# Reading the Tyr28 face of a methyltransferase through a small helical binder

A tyrosine stands out on this target's surface. It sits on a helix beside an arginine, just after a greasy stretch of loop, so it offers a binder both a flat aromatic ring and a hydroxyl group. The target is a SAM-dependent methyltransferase from Enterobacteriaceae, an enzyme that transfers methyl groups from S-adenosylmethionine. The binder is an 80-residue minibinder built mainly from three helices.

Target sequence: MSETFDPRCVWFVGAGPGDRELITLKGYRLLQQAQVVIYAGSLINTELLDYCPAQAERYDSAELHLEQIIELMAAGVKAGKTVVRLQTGDVSLYGSVREQGEELTRRGIDWQVVPGVSALDRK

Starting binder sequence: QSPDEALEADLEQIYELMEKYYEVEEENYGADSEEDYDFSGYSEEETEQIKANFEKGEELFEQFNPSQKKAFYDYAEARQ

Backbone model:
Amino acid sequence: MSETFDPRCVWFVGAGPGDRELITLKGYRLLQQAQVVIYAGSLINTELLDYCPAQAERYDSAELHLEQIIELMAAGVKAGKTVVRLQTGDVSLYGSVREQGEELTRRGIDWQVVPGVSALDRK
Amino acid sequence: QSPDEALEADLEQIYELMEKYYEVEEENYGADSEEDYDFSGYSEEETEQIKANFEKGEELFEQFNPSQKKAFYDYAEARQ
Repeated sequence: MSETFDPRCVWFVGAGPGDRELITLKGYRLLQQAQVVIYAGSLINTELLDYCPAQAERYDSAELHLEQIIELMAAGVKAGKTVVRLQTGDVSLYGSVREQGEELTRRGIDWQVVPGVSALDRK
Repeated sequence: QSPDEALEADLEQIYELMEKYYEVEEENYGADSEEDYDFSGYSEEETEQIKANFEKGEELFEQFNPSQKKAFYDYAEARQ
């Protein structure tokens, strides 16, 4: 691995929509180093979780409210863990990610987006 | 040709289709803003070809089983 990711930062990693399963190489590197993964289990290919370390904490956000999701991410960051928020990079691209990011910012937590492949085709 | 050699040839085929796209991704590594990969070093025609090749590589990648998909990511990282 050529990159170490800042554990004080929440990493939003996009997975492609629909049948698309390819993630970026940066997304793959983040999953390999993830210590906490919060994923949208109803929307993503859960085979992506097999890239994560065996000891990674895995949380399905499908039945969680926004506040609960933010609390999981914040707790991971405060514990010094690499936190990955794994969700689709297309449909909720500007609404859901921005809303989560604004809440993280209000809590003084930095965040960054690694877009999914389909988001790279937006013009 | 052994099964391992056949897989590596398939991985190489897909990687060669995706290689230019991955070079652009690496040039945008560490960017703090969202989705803006910069293709300005390429003409419009070159950019279209890079994206078309990547899409074809993606089509081949999606035919892999989960073990082969992971092998591809490991192969591509080793090539970086």

That tyrosine is the target's Tyr28. Around it lie the target's Leu22, Ile23 and Leu25, with Arg20 and Arg29 on either side and a separate loop from Pro115 to Leu120. In the starting model, the binder's Tyr73 packs against Leu22, Ile23 and Tyr28 and hydrogen-bonds to the backbone of Ile23, while its Asp74 hydrogen-bonds to Tyr28. Binder residues Phe54 and Phe61 cover Leu22 from helix 2, and several binder glutamates face the two arginines.

Nothing here is measured at the bench: structures are computed, and each effect is judged by how well a structure prediction model rates the interface.

## The first loop and the Tyr28 side

Consider tyrosine 29 to proline, glutamate 62 to serine and glutamate 77 to valine. In the starting binder, Tyr29 packs on the target's Lys26 and hydrogen-bonds to its Glu3, Glu62 pairs with Arg20, and Glu77 packs on Tyr28 while pairing with Arg29. Relative to the start, the predicted affinity is raised, and this mutant becomes the current lead. Pro29 now reaches Lys26 through a backbone hydrogen bond, Ser62 has no steady contact, and Val77 still lies on Tyr28. The pose also shifts, bringing the binder's Glu35 against Leu120. A nonpolar valine plausibly suits the tyrosine ring, but the three changes can't be separated.

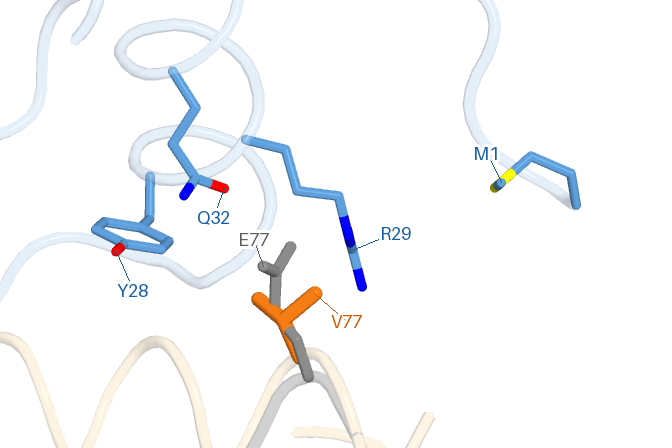
Close-up of glutamate 77 to valine, with the old side chain in gray, the new one in orange and target residues Met1, Tyr28, Arg29 and Gln32 in blue. In every panel, a dashed line is a polar contact in that particular model; a bond that most other predictions lack is treated as absent in the text.

The next mutant carries glutamate 34 to serine and lysine 70 to methionine. In the lead, Glu34 only grazes the target's Arg122, and Lys70 packs on Tyr51. Binding is evaluated for the pair, which is predicted neither to help nor to hurt, so the lead stays as it was. Ser34 gains side-chain hydrogen bonds to the backbone of Gly116 and Ser118, and Met70 covers Tyr51 much as lysine did. Pro29, however, loses its backbone hydrogen bond to Lys26, so gain and loss may simply offset each other.

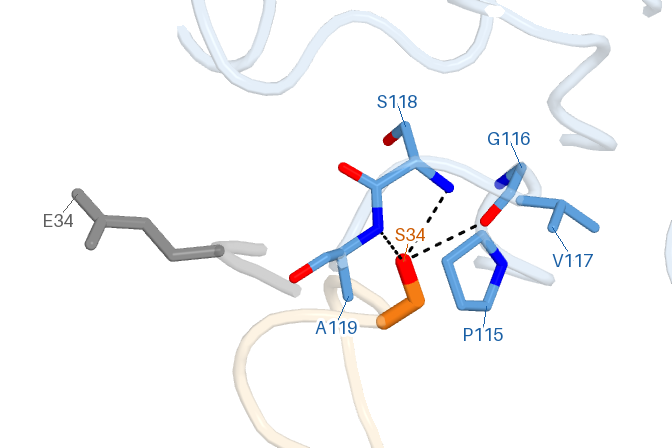
Close-up of glutamate 34 to serine, with the old binder laid onto the new pose, near target residues Pro115, Gly116, Val117, Ser118 and Ala119.

## The helix 3 face and the Arg20 corner

Here tyrosine 21 to lysine, lysine 70 to phenylalanine and tyrosine 73 to phenylalanine are combined. Tyr21 lightly touches the target's Val117, Lys70 packs on Tyr51, and Tyr73 packs on Leu22, Ile23, Tyr28 and Tyr51 while hydrogen-bonding to the backbone of Ile23. It would seem that the trio leaves affinity for the target much lower, by prediction, and the lead is kept. The model no longer settles on a reliable arrangement, so no new contacts can be read. Losing the Tyr73 hydroxyl may contribute, though nothing isolates it.

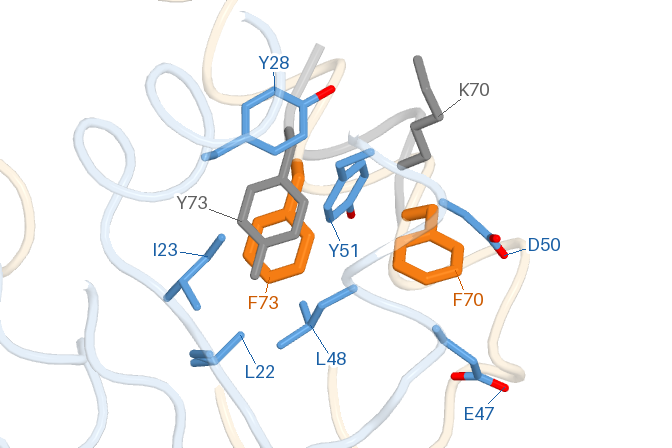
Close-up of tyrosine 73 to phenylalanine and lysine 70 to phenylalanine, near target residues Leu22, Ile23, Tyr28, Glu47, Leu48, Asp50 and Tyr51.

Aspartate 32 to glutamate is paired with glutamate 58 to serine. Asp32 makes only light contact with the target's Ser92 and Val113, whereas Glu58 packs on Arg20 and Leu22 and forms a salt bridge with Arg20. Our model estimates that the two changes boost binding, and they are carried forward in a new lead. Glu32 now packs on Val113, as its longer side chain would allow. Ser58 merely grazes Arg20 and Leu22, but the binder's Glu59 picks up the salt bridge to Arg20. Glu34 also packs on Val117, while Glu35 lets go of Leu120.

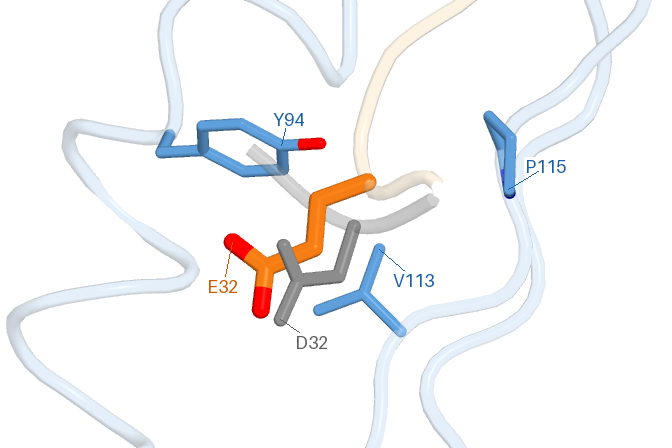
Close-up of aspartate 32 to glutamate, near target residues Tyr94, Val113 and Pro115.

Glutamate 55 to tyrosine comes with alanine 76 to methionine. Glu55 forms a salt bridge with the target's Arg20, although it also sits near the like-charged Asp121, and Ala76 packs on Leu25. Together the changes are predicted to render the binder less potent than the current lead, which stays in place. Tyr55 makes only light contact with Ala119 and Leu120, and Met76 still packs on Leu25. Glu59 loses its salt bridge to Arg20 as well. The drop fits a loss of negative charge around that arginine, though methionine's part is unknown.

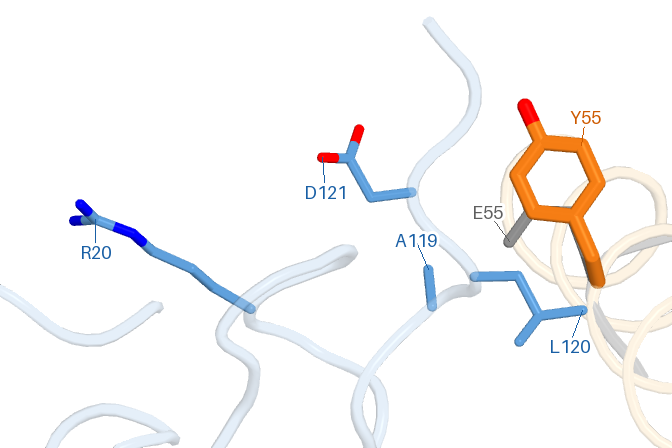
Close-up of glutamate 55 to tyrosine, near target residues Arg20, Ala119, Leu120 and Asp121.

## Helix 2 over Leu22, and its neighbors

The binder is altered by lysine 51 to isoleucine, lysine 69 to phenylalanine and tyrosine 73 to tryptophan. Lys51 packs on the target's Leu120, Lys69 lightly touches Glu47 and Tyr51, and Tyr73 packs on Ile23, Tyr28 and Tyr51 with its hydrogen bond to the backbone of Ile23. The predicted grip on the target is thereby loosened severely, and the lead is unchanged. The modelled complex is too uncertain to show what replaces those contacts. Tryptophan's larger ring may not fit where tyrosine sat, but the other two changes could matter just as much.

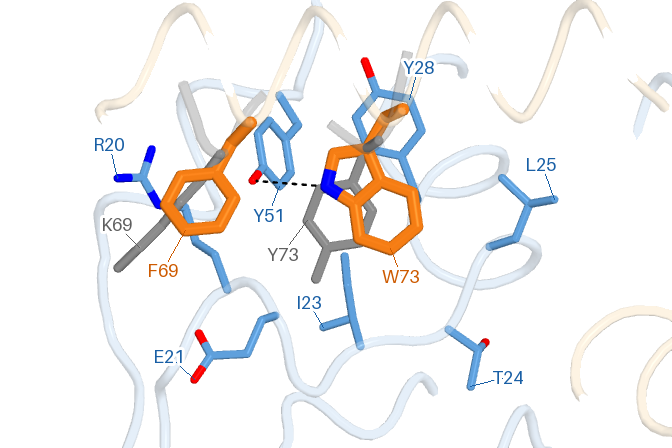
Close-up of tyrosine 73 to tryptophan and lysine 69 to phenylalanine, near target residues Arg20, Glu21, Ile23, Thr24, Leu25, Tyr28 and Tyr51.

Consider glutamate 26 to histidine with serine 58 to asparagine. Glu26 forms a salt bridge with the target's Arg29, and Ser58 grazes Arg20 and Leu22. Relative to the current lead, predicted affinity is neither raised nor lowered, so neither change is kept. His26 has no steady partner, and Glu59 loses its salt bridge to Arg20. In return, Asn58 packs on Leu22, Tyr73 adds a contact with Leu25, and the binder's Gln80 hydrogen-bonds to Arg29. These gains may balance the lost charge pairs.

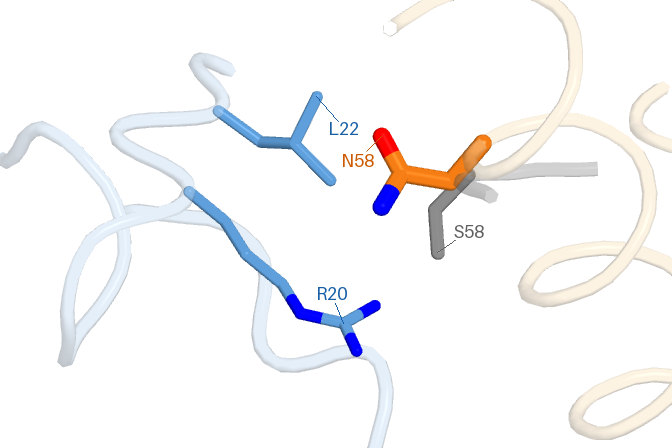
Close-up of serine 58 to asparagine, near target residues Arg20 and Leu22.

Another mutant combines glutamate 34 to valine and phenylalanine 61 to tryptophan. Glu34 packs on the target's Val117 and Ser118 and hydrogen-bonds to the backbone of Ser118, while Phe61 packs on Leu22. Binding is evaluated for the pair, which is predicted to help, and both changes enter the new lead. Val34 now packs on Pro115, and Trp61 covers both Arg20 and Leu22. This comes despite the loss of Glu59's salt bridge to Arg20. Tryptophan's larger aromatic surface is a reasonable explanation, but valine may share the credit.

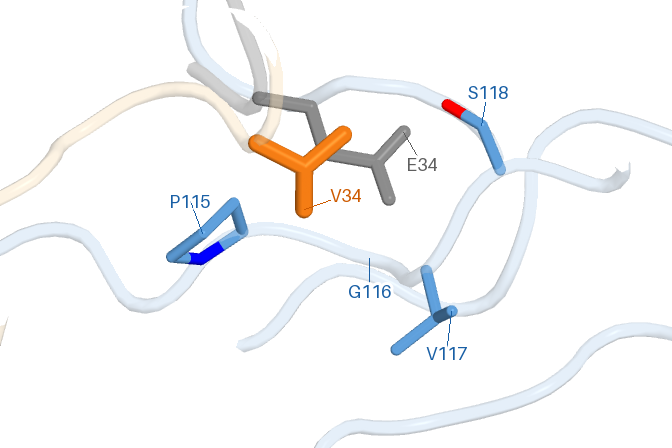
Close-up of glutamate 34 to valine, near target residues Pro115, Gly116, Val117 and Ser118.

## Tyr73 and Asp74 against Tyr28

Glutamate 59 to aspartate, lysine 70 to alanine and tyrosine 73 to glutamine are made together. Glu59 lightly touches the target's Arg20. Lys70 hydrogen-bonds to Tyr28 and packs on it and Tyr51, and Tyr73 packs on Ile23, Leu25, Tyr28 and Tyr51 with its hydrogen bond to Ile23's backbone. It would seem that the set leaves predicted affinity far lower, and the lead stands. No dependable binding arrangement emerges. Glutamine is polar but lacks an aromatic ring, a likely handicap at so greasy a spot, yet the loss of Lys70 could also contribute.

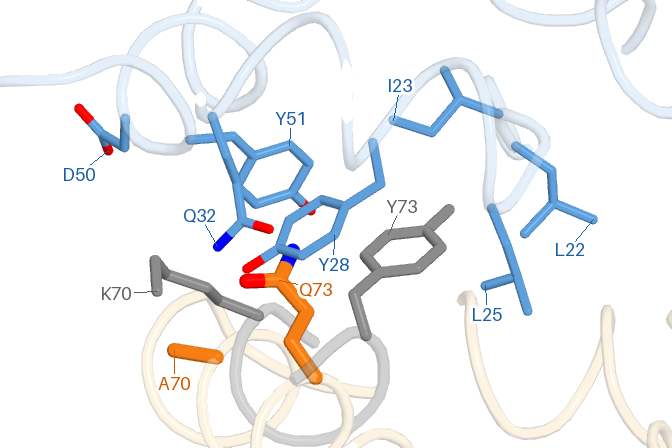
Close-up of tyrosine 73 to glutamine and lysine 70 to alanine, with the variant laid onto the earlier design's pose, near target residues Leu22, Ile23, Leu25, Tyr28, Gln32, Asp50 and Tyr51.

Next come lysine 69 to tyrosine and aspartate 74 to phenylalanine. Lys69 barely meets the target's Tyr51, while Asp74 hydrogen-bonds to Tyr28 and Gln32. Our model estimates that the pair diminishes binding greatly, and the lead is retained. The interface is again too poorly defined to read contact by contact. Phenylalanine's side chain cannot make the hydrogen bonds that aspartate makes, which may explain part of the fall.

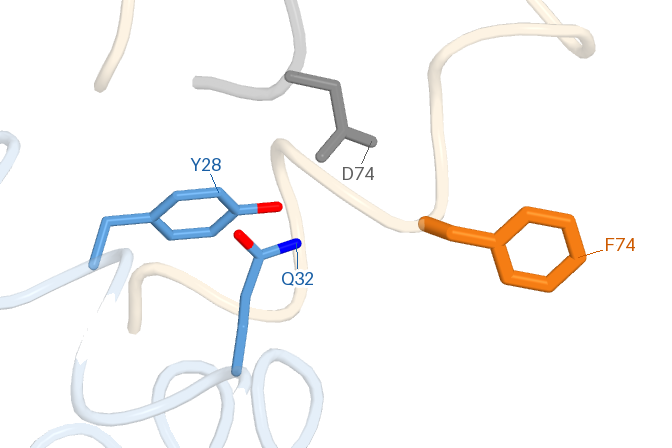
Close-up of aspartate 74 to phenylalanine, with the variant laid onto the earlier design's pose, near target residues Tyr28 and Gln32.

Tyrosine 22 to isoleucine accompanies aspartate 74 to alanine. Tyr22 packs on the target's Leu25, and Asp74 holds its hydrogen bonds to Tyr28 and Gln32. The two changes are predicted to render the binder far less potent than the current lead, which remains. This time the contacts are readable: Ile22 still packs on Leu25, but Ala74 only grazes Tyr28. Glu25 loses its hydrogen bonds to the backbone of Leu25 and Lys26, and Lys70 exchanges Tyr28 for the backbone of Asp50. The loss of polar contacts fits the fall, without settling which change matters more.

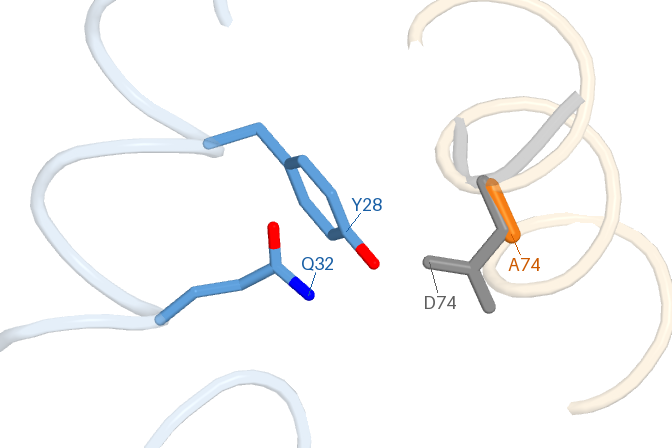
Close-up of aspartate 74 to alanine, near target residues Tyr28 and Gln32.

The binder is altered by glutamate 25 to aspartate, glutamate 32 to glutamine and tyrosine 73 to phenylalanine. Glu25 packs on the target's Thr24 and hydrogen-bonds to the backbone of Leu25 and Lys26. Glu32 packs on Val113, and Tyr73 keeps its packing and its hydrogen bond to Ile23. The predicted grip is loosened dramatically, so the lead is kept. Phe73 still packs on Leu22, Ile23, Leu25, Tyr28 and Tyr51, but the hydrogen bond is gone. Asp25 only brushes Thr24, Gln32 still packs on Val113, and Pro29 loses its bond to Lys26. Missing polar contacts, rather than missing packing, seem the likelier cause.

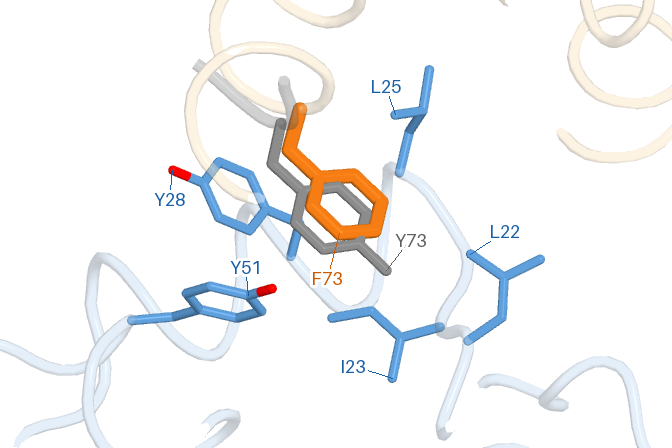
Close-up of tyrosine 73 to phenylalanine, near target residues Leu22, Ile23, Leu25, Tyr28 and Tyr51.

## The Pro115 to Leu120 loop

Consider glutamate 25 to aspartate, phenylalanine 54 to tryptophan and glutamate 55 to arginine. Glu25 has the Thr24, Leu25 and Lys26 contacts just described, Phe54 packs on the target's Val117, and Glu55 pairs with Arg20 and packs on Leu120. Relative to the current lead, predicted affinity is sharply lowered, and nothing is carried forward. The pose shifts. Trp54 packs on Leu22, Val117 and Leu120, and the binder's Lys69 forms a salt bridge with Glu21, yet Asp25 and Arg55 make only light contact. Replacing a negative charge with a positive one near Arg20 is a plausible part of the problem.

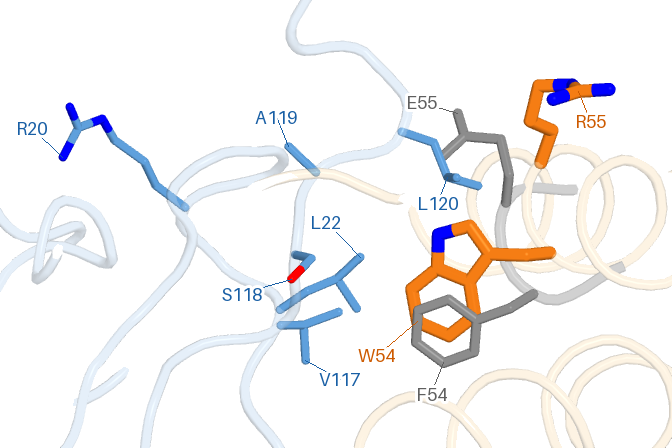
Close-up of phenylalanine 54 to tryptophan and glutamate 55 to arginine, near target residues Arg20, Leu22, Val117, Ser118, Ala119 and Leu120.

Glutamate 32 to aspartate and valine 34 to glutamate restore the starting residues at both positions. In the lead, Glu32 packs on the target's Val113 and Val34 on Pro115. Binding is evaluated for the pair, which is predicted to hurt, and the lead stays. Asp32 now only grazes Val113 and Pro115. Glu34 packs on Val117 and hydrogen-bonds to Ser118, including its backbone, but these polar gains evidently don't compensate. The shorter acid's weaker hold on Val113 may be one reason.

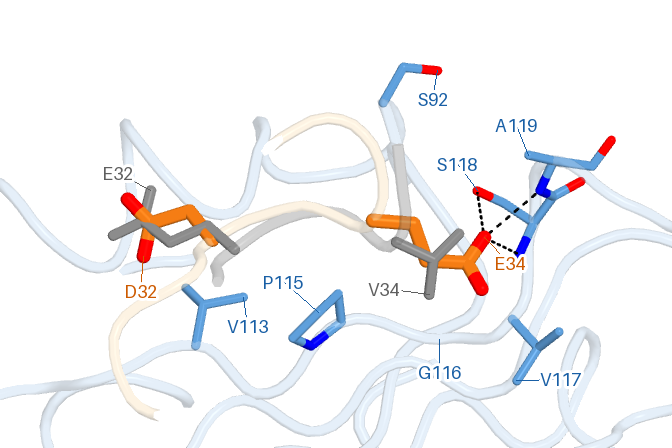
Close-up of valine 34 to glutamate and glutamate 32 to aspartate, near target residues Ser92, Val113, Pro115, Gly116, Val117, Ser118 and Ala119.

Tyrosine 22 to leucine is tried with valine 34 to isoleucine. Tyr22 packs on the target's Leu25, and Val34 on Pro115. It would seem that the two leave predicted affinity much lower, and the lead is unchanged. Leu22 still packs on Leu25, and Ile34 spreads over Pro115, Gly116, Val117 and Ser118. The one visible loss is Glu25's hydrogen bond to the backbone of Lys26. Losing the aromatic ring at position 22 may matter, but the contacts don't account for so large a drop.

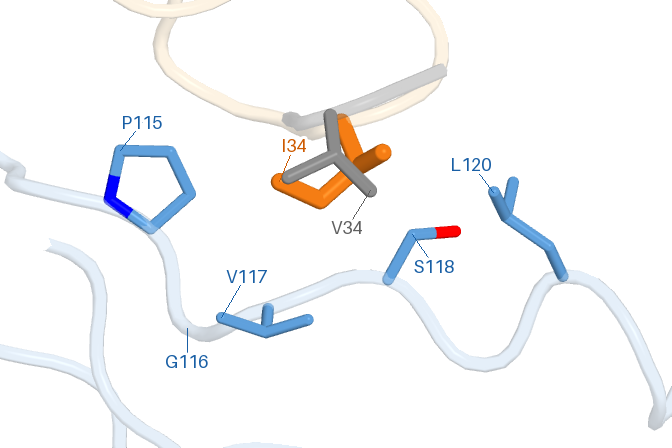
Close-up of valine 34 to isoleucine, near target residues Pro115, Gly116, Val117, Ser118 and Leu120.

## The rim around Ser92 and Thr24

Serine 33 to lysine joins serine 62 to glutamine. Ser33 lightly touches the target's Ser92 and Pro115, and Ser62 packs on Arg20. Our model estimates that the pair does not change binding, so the lead is kept. Lys33 packs on Ser92, while Gln62 leaves Arg20 for light contact with Asp19 and Leu22. New salt bridges link the binder's Glu55 to Arg122 and its Lys69 to Glu21. They may offset what is lost at Arg20.

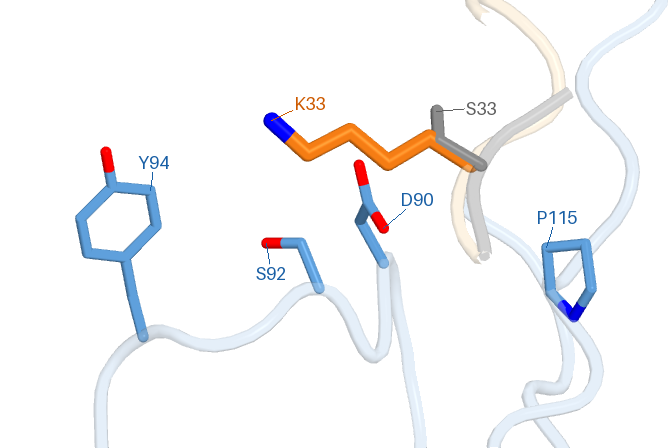
Close-up of serine 33 to lysine, near target residues Asp90, Ser92, Tyr94 and Pro115.

Alanine 52 to glutamate and glutamate 59 to serine follow. Ala52 barely meets the target's Leu120, and Glu59 barely meets Arg20. The pair is predicted to render the binder as potent as the current lead, which is not replaced. Neither new residue holds a steady contact, though Glu32 gains a salt bridge with Arg98. Both positions had little to lose, which fits the flat result.

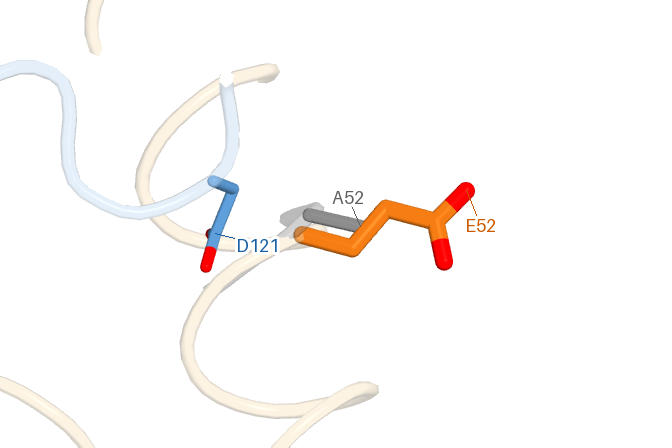
Close-up of alanine 52 to glutamate, near target residue Asp121.

The binder is altered by glutamate 25 to arginine, glutamate 55 to aspartate and lysine 69 to glutamate. Glu25 packs on the target's Thr24 and hydrogen-bonds to the backbone of Leu25 and Lys26, Glu55 pairs with Arg20 and packs on Leu120, and Lys69 grazes Tyr51. The predicted grip is loosened drastically, and the lead remains. The pose shifts: Arg25 pairs with Asp90 and reaches Pro115 and Gly116, Asp55 keeps only Leu120, and Glu69 lies near the like-charged Glu47. Contacts from Pro29, Glu32 and Val34 disappear. The altered charges are a likely cause, but no single one can be blamed.

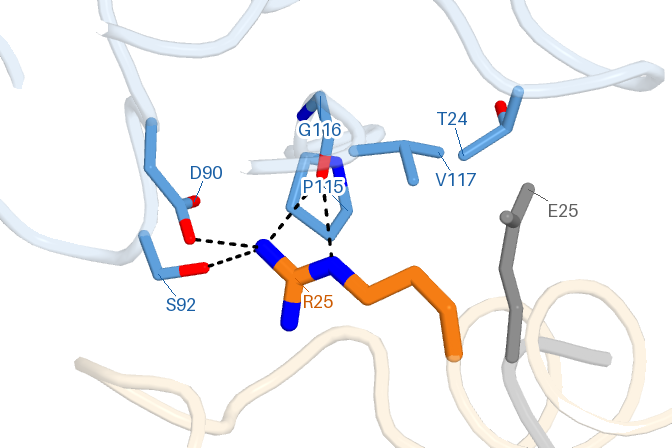
Close-up of glutamate 25 to arginine, with the old binder laid onto the new pose, near target residues Thr24, Asp90, Ser92, Pro115, Gly116 and Val117.

## The assembled interface

The overall best is the lead that introduced Val34 and Trp61. It also carries Pro29, Glu32, Ser58, Ser62 and Val77, and it is predicted to bind far better than the start.

Final binder sequence: QSPDEALEADLEQIYELMEKYYEVEEENPGAESVEDYDFSGYSEEETEQIKANFEKGSELWSQFNPSQKKAFYDYAVARQ

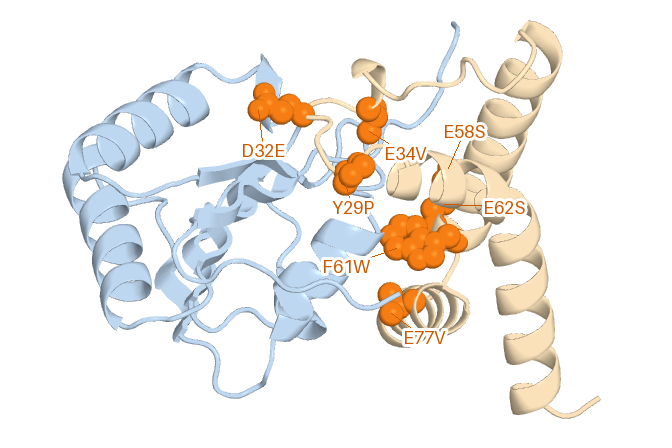
The whole final complex, with the target in pale blue, the binder in pale orange and the side chains that differ from the start as orange spheres.

## What this target wants from a binder

The predictions favor a tyrosine at binder position 73, where the ring packs around the target's Tyr28 and the side chain hydrogen-bonds to Ile23's backbone. Phenylalanine, tryptophan and glutamine all appear in sharply weaker mutants, though always with other changes. Beside it, Asp74 suits Tyr28 and Gln32; phenylalanine and alanine there share the same fate, with the same caution.

On helix 1, glutamate at 25 looks valuable for its hydrogen bonds to the backbone of Leu25 and Lys26. Neither the shorter aspartate nor the oppositely charged arginine appears in a mutant that holds up. Tyrosine at 22 also seems preferable to isoleucine or leucine, even though both still pack on Leu25.

Near Arg20, the predictions favor an acid of glutamate's length at 55 and a broad aromatic at 61. Not every acid here is needed: losing those at 58 and 62 accompanies gains, and serine at 59 appears in a mutant that holds level. Along the far loop, glutamate at 32 reaches Val113 better than aspartate, and valine at 34 fits against Pro115, though neither benefit is isolated.

Positions 33, 52 and 62 seem tolerant in the combinations tried. What to avoid is trading away the polar partners of Ile23, Leu25, Lys26 and Tyr28 for grease alone, or placing positive charge beside Arg20. More contacts do not by themselves promise a better predicted binder.